# Side-chain swaps in a nanobody against an Aeromonas tetratricopeptide repeat protein

Target, a tetratricopeptide repeat protein from Aeromonas: MEKDVGLFGELKGLAQLVGIGDVAKLVGEAAVETVTGKPIANERKELPSHAQAYAEKQYQLAMVTTERKQAMALLLDAAQLGHIEAQYQLGVQHQLNFDEINNAWIAANWYRRAAEQGHAMAQFSLAEMYHNGEGVNHDNKHAVKWYLLAAQKGLVEAQSSLAHMYVKGFGVNKDLPQAIFWYQKAAAQGDNNALDYLSRLR

Starting nanobody, numbered sequentially along its chain: QVQLQESGGGLVQAGGSLRLSCKASGISLRYYRNTWYRQAPGKERELVALIISSGVTRTVDSVKGRFTISRDNVQNTVYLEMNNLKPEDTAVYYCNARRSASGDDYWGQGTQVTVSS

This is the structural model for those sequences.
Amino acid sequence: MEKDVGLFGELKGLAQLVGIGDVAKLVGEAAVETVTGKPIANERKELPSHAQAYAEKQYQLAMVTTERKQAMALLLDAAQLGHIEAQYQLGVQHQLNFDEINNAWIAANWYRRAAEQGHAMAQFSLAEMYHNGEGVNHDNKHAVKWYLLAAQKGLVEAQSSLAHMYVKGFGVNKDLPQAIFWYQKAAAQGDNNALDYLSRLR
Amino acid sequence: QVQLQESGGGLVQAGGSLRLSCKASGISLRYYRNTWYRQAPGKERELVALIISSGVTRTVDSVKGRFTISRDNVQNTVYLEMNNLKPEDTAVYYCNARRSASGDDYWGQGTQVTVSS
Repeated sequence: MEKDVGLFGELKGLAQLVGIGDVAKLVGEAAVETVTGKPIANERKELPSHAQAYAEKQYQLAMVTTERKQAMALLLDAAQLGHIEAQYQLGVQHQLNFDEINNAWIAANWYRRAAEQGHAMAQFSLAEMYHNGEGVNHDNKHAVKWYLLAAQKGLVEAQSSLAHMYVKGFGVNKDLPQAIFWYQKAAAQGDNNALDYLSRLR
Repeated sequence: QVQLQESGGGLVQAGGSLRLSCKASGISLRYYRNTWYRQAPGKERELVALIISSGVTRTVDSVKGRFTISRDNVQNTVYLEMNNLKPEDTAVYYCNARRSASGDDYWGQGTQVTVSS
């Protein structure tokens, strides 16, 4: 599943180092799939090791850069090359920028890229956006899907949120045994919402 | 009926600390983007810190390292912990809760923070 997301087909030179967004700018995403007769993901090869090292370097530099615009540019470099944590962080930065047009939609798209590569916190963040209708149309069924993936990876926030979805019947049928199961998982990790819910059953 | 009730403001010496609270009723803050704003006399209201539904936070550069926003979903309360206060932090501080899906945009009444030199 996770191996089927993220990276596009292999291209050499500077264009490959800047990720699929820049390649698509040159030739178009639809044109690549249409001309080759193949999905981009099926022909995808991992980026060359120097491109991965460059993406990691840009990410590390962003983490120590105090000027926000410069830090964002460094994150973008890494994220466009498929760097998973950079994609998640870029989603966070756009979601936190309330006043700019389309920031929530941009955040959801970056979270989706990281989430499709198995990033648990990005999966949780995308689920939250579907549940709240932020940057995407409100959709509790999609929210439950992403919560479940993150919860199965042990993310306590997702376990607690998924349990709540079962309590309320949001995107799933009400199922109190399932809610208790996931709250027990979250409580074992010290989640206060889960501890509070379970304490009321006694 | 939805209410946001700020508390914890007051007079404090420069270098001191305050903790502002914003307790909500009628909504569950867990689903909201929560923001602290401040407005000094004669100035426009400005964002200070925010926390989104996932729990991720941001503070503006002028208070970075001094102010911390947090949320307690069980208590249904958002906090602004303010340390190393400066006279320029003097303002009325407002709590806001916003949710895109419903178009909700709720404001508290504000609490005064005054920092003396």

All structures and binding effects described here are computed predictions, not measurements.

## Round 1: S54T

S54T is predicted to bind far more tightly than the starting design, the initial reference. In CDR2, serine packs only against target F124, whereas threonine also reaches S125 and E128. Its extra methyl group probably fills space against this helical surface. Binder R33 also gains a hydrogen bond to the backbone of target N97. The variant becomes the reference.

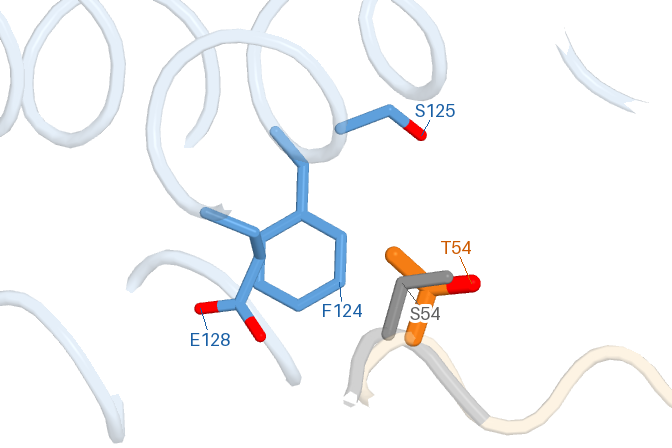
S54T beside target F124, S125 and E128, with the old side chain gray, the new one orange and target residues blue. Dashes in these pictures mark polar contacts in a single prediction; the text goes by what most predictions agree on, which may be fewer bonds.

## Round 2: T57S

For T57S, the predicted verdict is a gain. Either residue at this CDR2 position only grazes target L96, so direct contact does not explain the result. Binder L50 picks up packing against L96, perhaps through a small adjustment of the loop. S57 is carried forward.

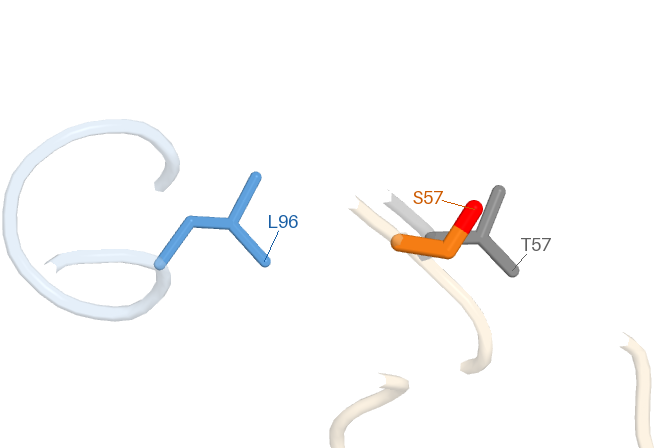
T57S beside target L96.

## Round 3: T54A

Given T54A, the binder is predicted to bind less well. Alanine keeps target F124 but loses S125 and E128, and binder V56 loses its packing on target L96. The side chain seems too small to cover the patch, so T54 stays.

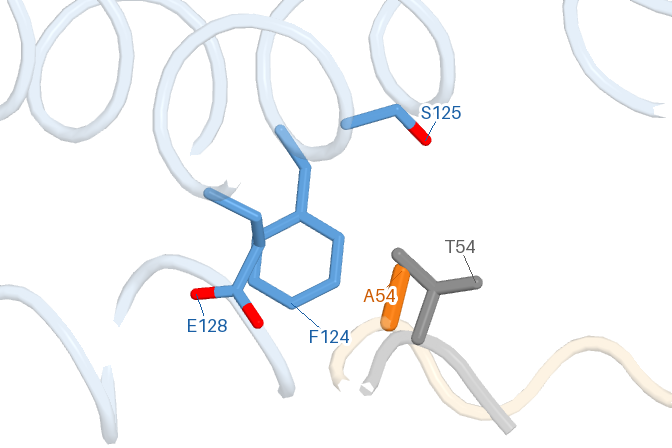
T54A beside target F124, S125 and E128.

## Round 4: R58K

The predicted outcome of R58K is a large loss of binding. In CDR2, R58 packs against target R68, L96 and F98 and hydrogen-bonds to the L96 backbone, despite the like charge of R68. The lysine variant has no reliable pose. Positive charge alone appears insufficient, since lysine lacks arginine's flat, hydrogen-bonding guanidinium group. R58 stays.

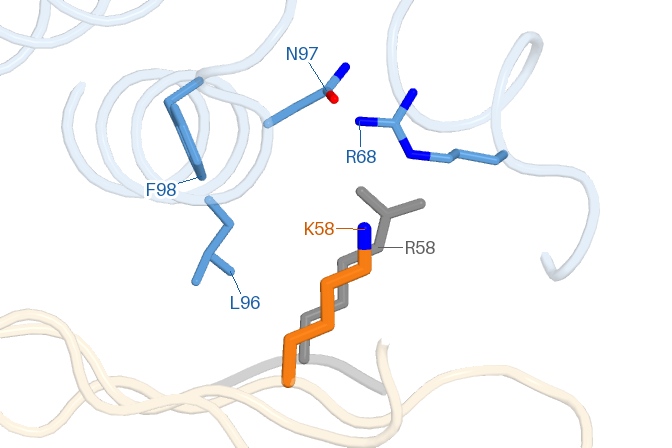
R58K beside target R68, L96, N97 and F98.

## Round 5: R33S

The R33S variant's predicted affinity sinks far below the reference. From CDR1, R33 hydrogen-bonds to the target backbone at Q95 and N97. Serine is probably too short to do so, and the complex can no longer be modelled with confidence. The swap is dropped.

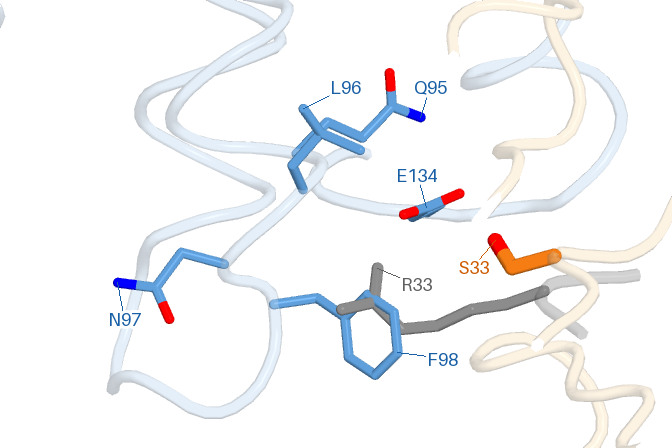
R33S beside target Q95, L96, N97, F98 and E134.

## Round 6: L50I

Swap in L50I and the nanobody is expected to end up a much weaker binder. Leucine at this CDR2 position packs against target L96 and F98, while isoleucine keeps only F98. Binder A101 also loses its packing on target N132. The two isomers are similarly hydrophobic, which suggests that shape matters here. L50 stays.

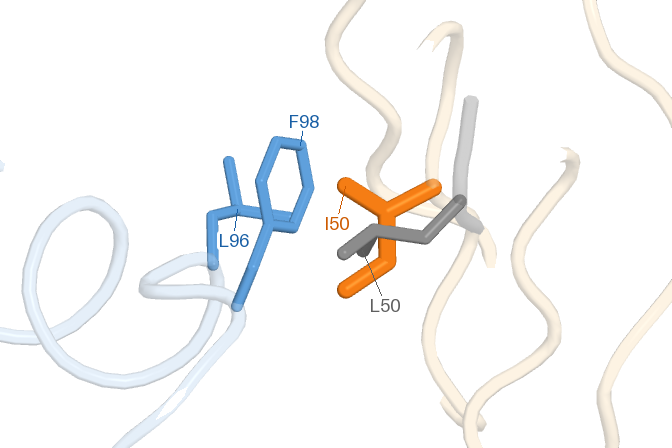
L50I beside target L96 and F98.

## Round 7: Y31F, I52V and R99P

Together, Y31F, I52V and R99P are predicted to bind far more loosely than the reference. Beforehand, Y31 in CDR1 packs on target H131, I52 in CDR2 packs on target Q95, and R99 in CDR3 hydrogen-bonds to target N132. The swaps remove a hydroxyl, shorten a hydrophobic side chain and replace a hydrogen-bond donor with rigid proline. No dependable pose results, and no single swap can be blamed. All three are dropped.

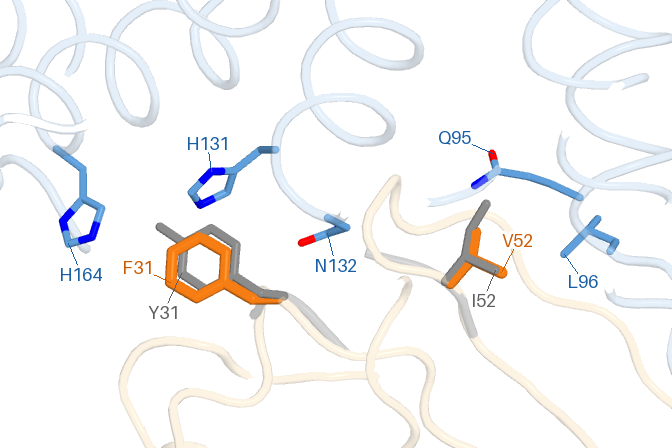
Y31F and I52V, laid onto the earlier design's pose, beside target Q95, L96, H131, N132 and H164.

## Round 8: A101T

For A101T, the computed verdict is a loss. In CDR3, A101 packs on target N132 and forms a backbone-to-backbone hydrogen bond with it. Threonine still bonds to the N132 backbone but packs on target G133 instead. Its branched side chain may disturb the close fit, and A101 stays.

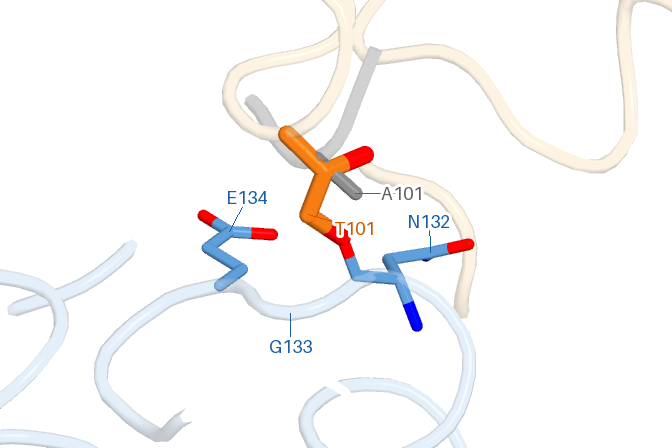
A101T beside target N132, G133 and E134.

## Round 9: Y31H, S57T and R99G

Given Y31H, S57T and R99G, the binder is expected to bind far worse. H31 keeps the packing on target H131 and adds a backbone hydrogen bond to N132, while T57 still only brushes target L96. G99 loses arginine's bond to target N132 and makes no stable contact.

The pose shifts: binder R30 loses its salt bridge to target E128, S53 its hydrogen bond to E128, and A101 its packing on N132. S57T undoes an earlier gain, but each swap's share of this loss is unknown. The reference is unchanged.

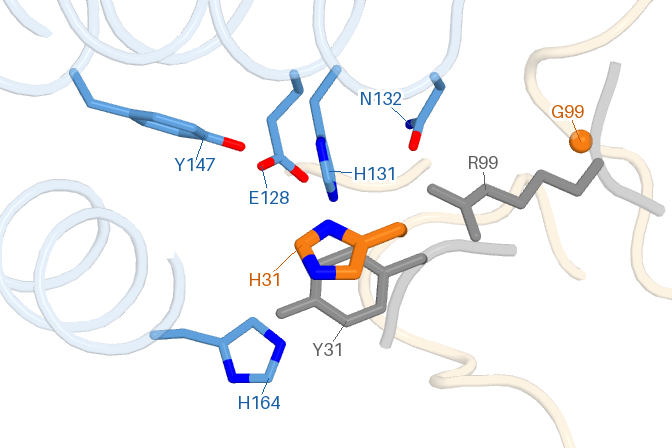
Y31H and R99G beside target E128, H131, N132, Y147 and H164.

## Round 10: L50F

The expected outcome of L50F is a large loss of binding. Leucine's fit against target L96 and F98 gives way to a complex with no trustworthy pose. The rigid ring may be too bulky for this space, so L50 is retained.

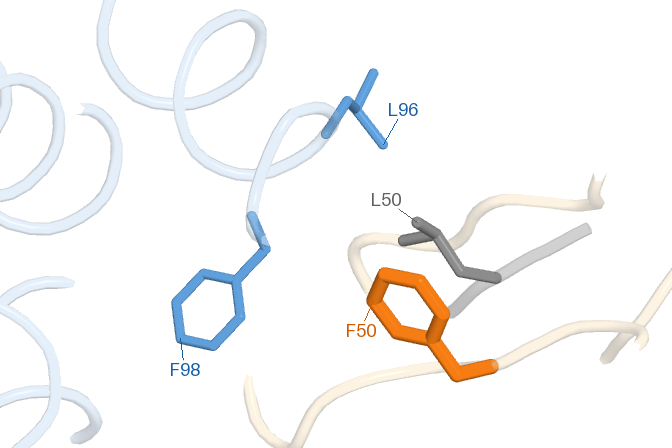
L50F beside target L96 and F98.

## Round 11: T54L

The T54L variant's computed affinity falls below the reference. Leucine contacts target F124 but gives up S125 and E128. Binder R30 and S53 also lose their hydrogen bonds to target S161 and E128, respectively. With serine and alanine smaller and leucine larger, threonine appears to have the size and shape that suit this patch, and it stays.

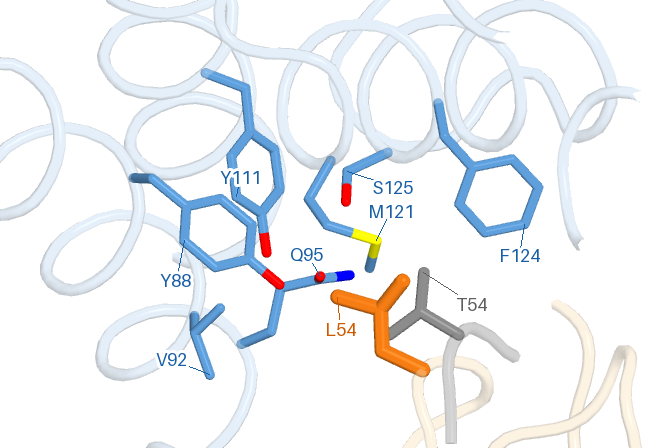
T54L beside target Y88, V92, Q95, Y111, M121, F124 and S125.

## Round 12: Y31F, N34V and V56A

Swap in Y31F, N34V and V56A and the nanobody is predicted to end up a stronger binder. F31 packs on target H164 as well as H131. Position 34 in CDR1 has no lasting target contact before or after, and A56 in CDR2 keeps target L96 but loses V92. Binder R99 gains a hydrogen bond to the target H131 backbone, and A101 gains packing on target H138.

The gain belongs to the trio, although it suggests that Y31F is tolerated and was not the sole cause of the loss in round 7. All three swaps enter the reference.

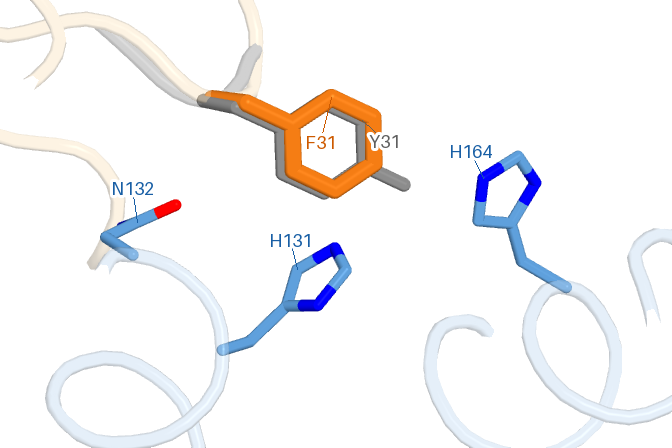
Y31F beside target H131, N132 and H164.

## Round 13: L50R

L50R is predicted to bind more loosely than the reference. Arginine keeps target F98 and forms a salt bridge with target E100, but loses L96. Binder A56 also loses L96, and R33 loses its bond to the target Q95 backbone. The new charge pair apparently cannot repay these losses, so L50 stays.

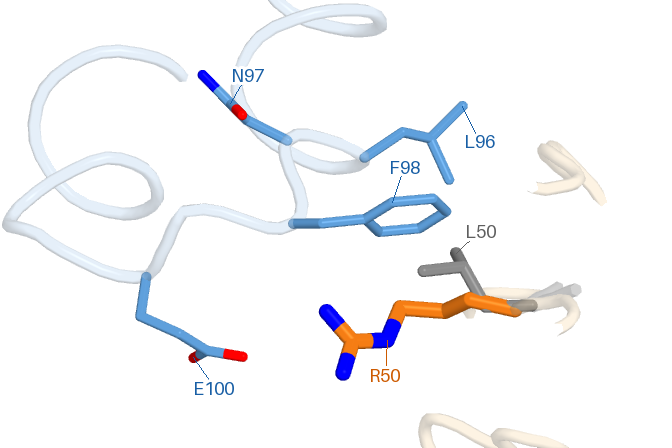
L50R beside target L96, N97, F98 and E100.

## Round 14: R58Y

For R58Y, the predicted verdict is a large loss. Tyrosine removes the like charge near target R68, yet leaves no convincing pose. Arginine's packing on target R68, L96 and F98 and its bond to the L96 backbone probably outweigh any repulsion. The swap is dropped.

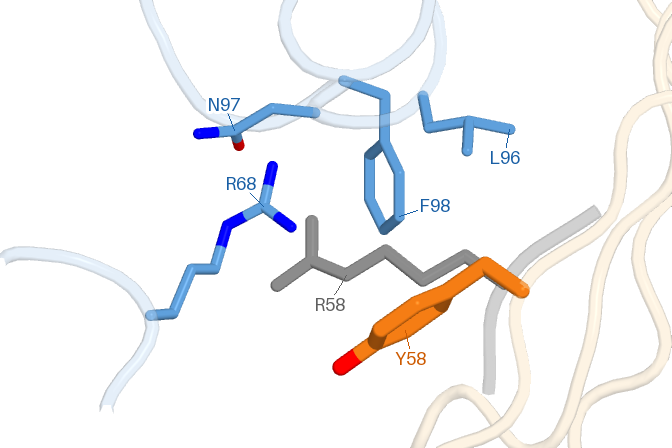
R58Y beside target R68, L96, N97 and F98.

## Round 15: R58W

Given R58W, the binder is expected to bind far worse. Tryptophan offers a flat surface and a hydrogen-bond donor, but again no reliable pose emerges. Like lysine and tyrosine, it seems unable to combine arginine's packing with a bond to the target L96 backbone. R58 remains.

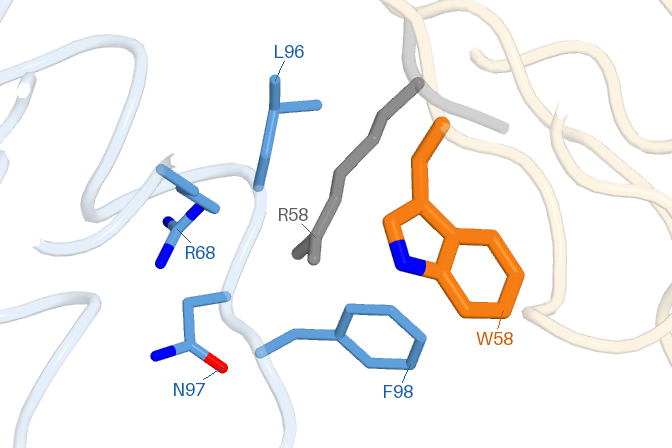
R58W beside target R68, L96, N97 and F98.

## Round 16: S53R

The predicted outcome of S53R is a large loss of binding. In CDR2, serine hydrogen-bonds to target E128 and N132. Arginine forms salt bridges with target E128 and E134, bonds to the E128 backbone and packs on N132. However, binder R30 loses its links to target E128 and S161, and F31 loses its packing on target H131. The larger side chain may compete with R30 and displace CDR1. S53 stays.

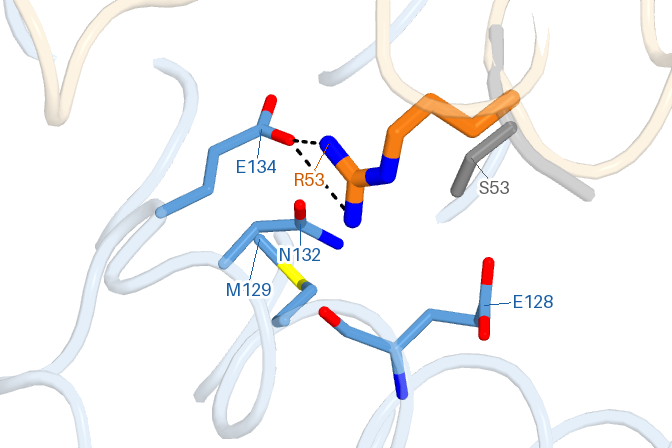
S53R beside target E128, M129, N132 and E134.

## What this target wants from a binder

The best design comes from round 12. It carries Y31F, N34V, S54T, V56A and T57S and is predicted to bind far better than the start.

Final sequence: QVQLQESGGGLVQAGGSLRLSCKASGISLRFYRVTWYRQAPGKERELVALIISTGASRTVDSVKGRFTISRDNVQNTVYLEMNNLKPEDTAVYYCNARRSASGDDYWGQGTQVTVSS

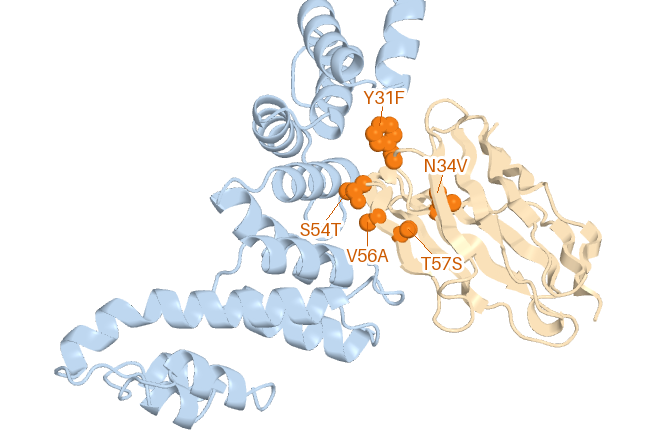
The final complex, with the target pale blue, the binder pale orange and side chains that differ from the start as orange spheres.

Around target Q95 to F98, the predictions favor leucine at binder position 50 for hydrophobic fit, and arginines at 33 and 58 for hydrogen bonds to the target backbone. In the final model, R33 also forms a salt bridge with target E100, while binder I52 packs on target Q95 and L96, and framework L47 and V60 pack on F98.

Along target F124 to N132, they favor compact, branched threonine at binder position 54, small polar serine at 53 and alanine at 101, with R30 paired to target E128. Binder R99 bonds to target H131 and N132, and F31 packs on H131 and H164, though neither position is tested alone. Serine is preferred to threonine at 57, for reasons the contacts leave unclear.

The predictions discourage replacing R33 or R58, even with lysine at 58, reshaping L50, or adding bulk at 53, 54 or 101. They also warn against gaining a salt bridge at the expense of neighboring contacts.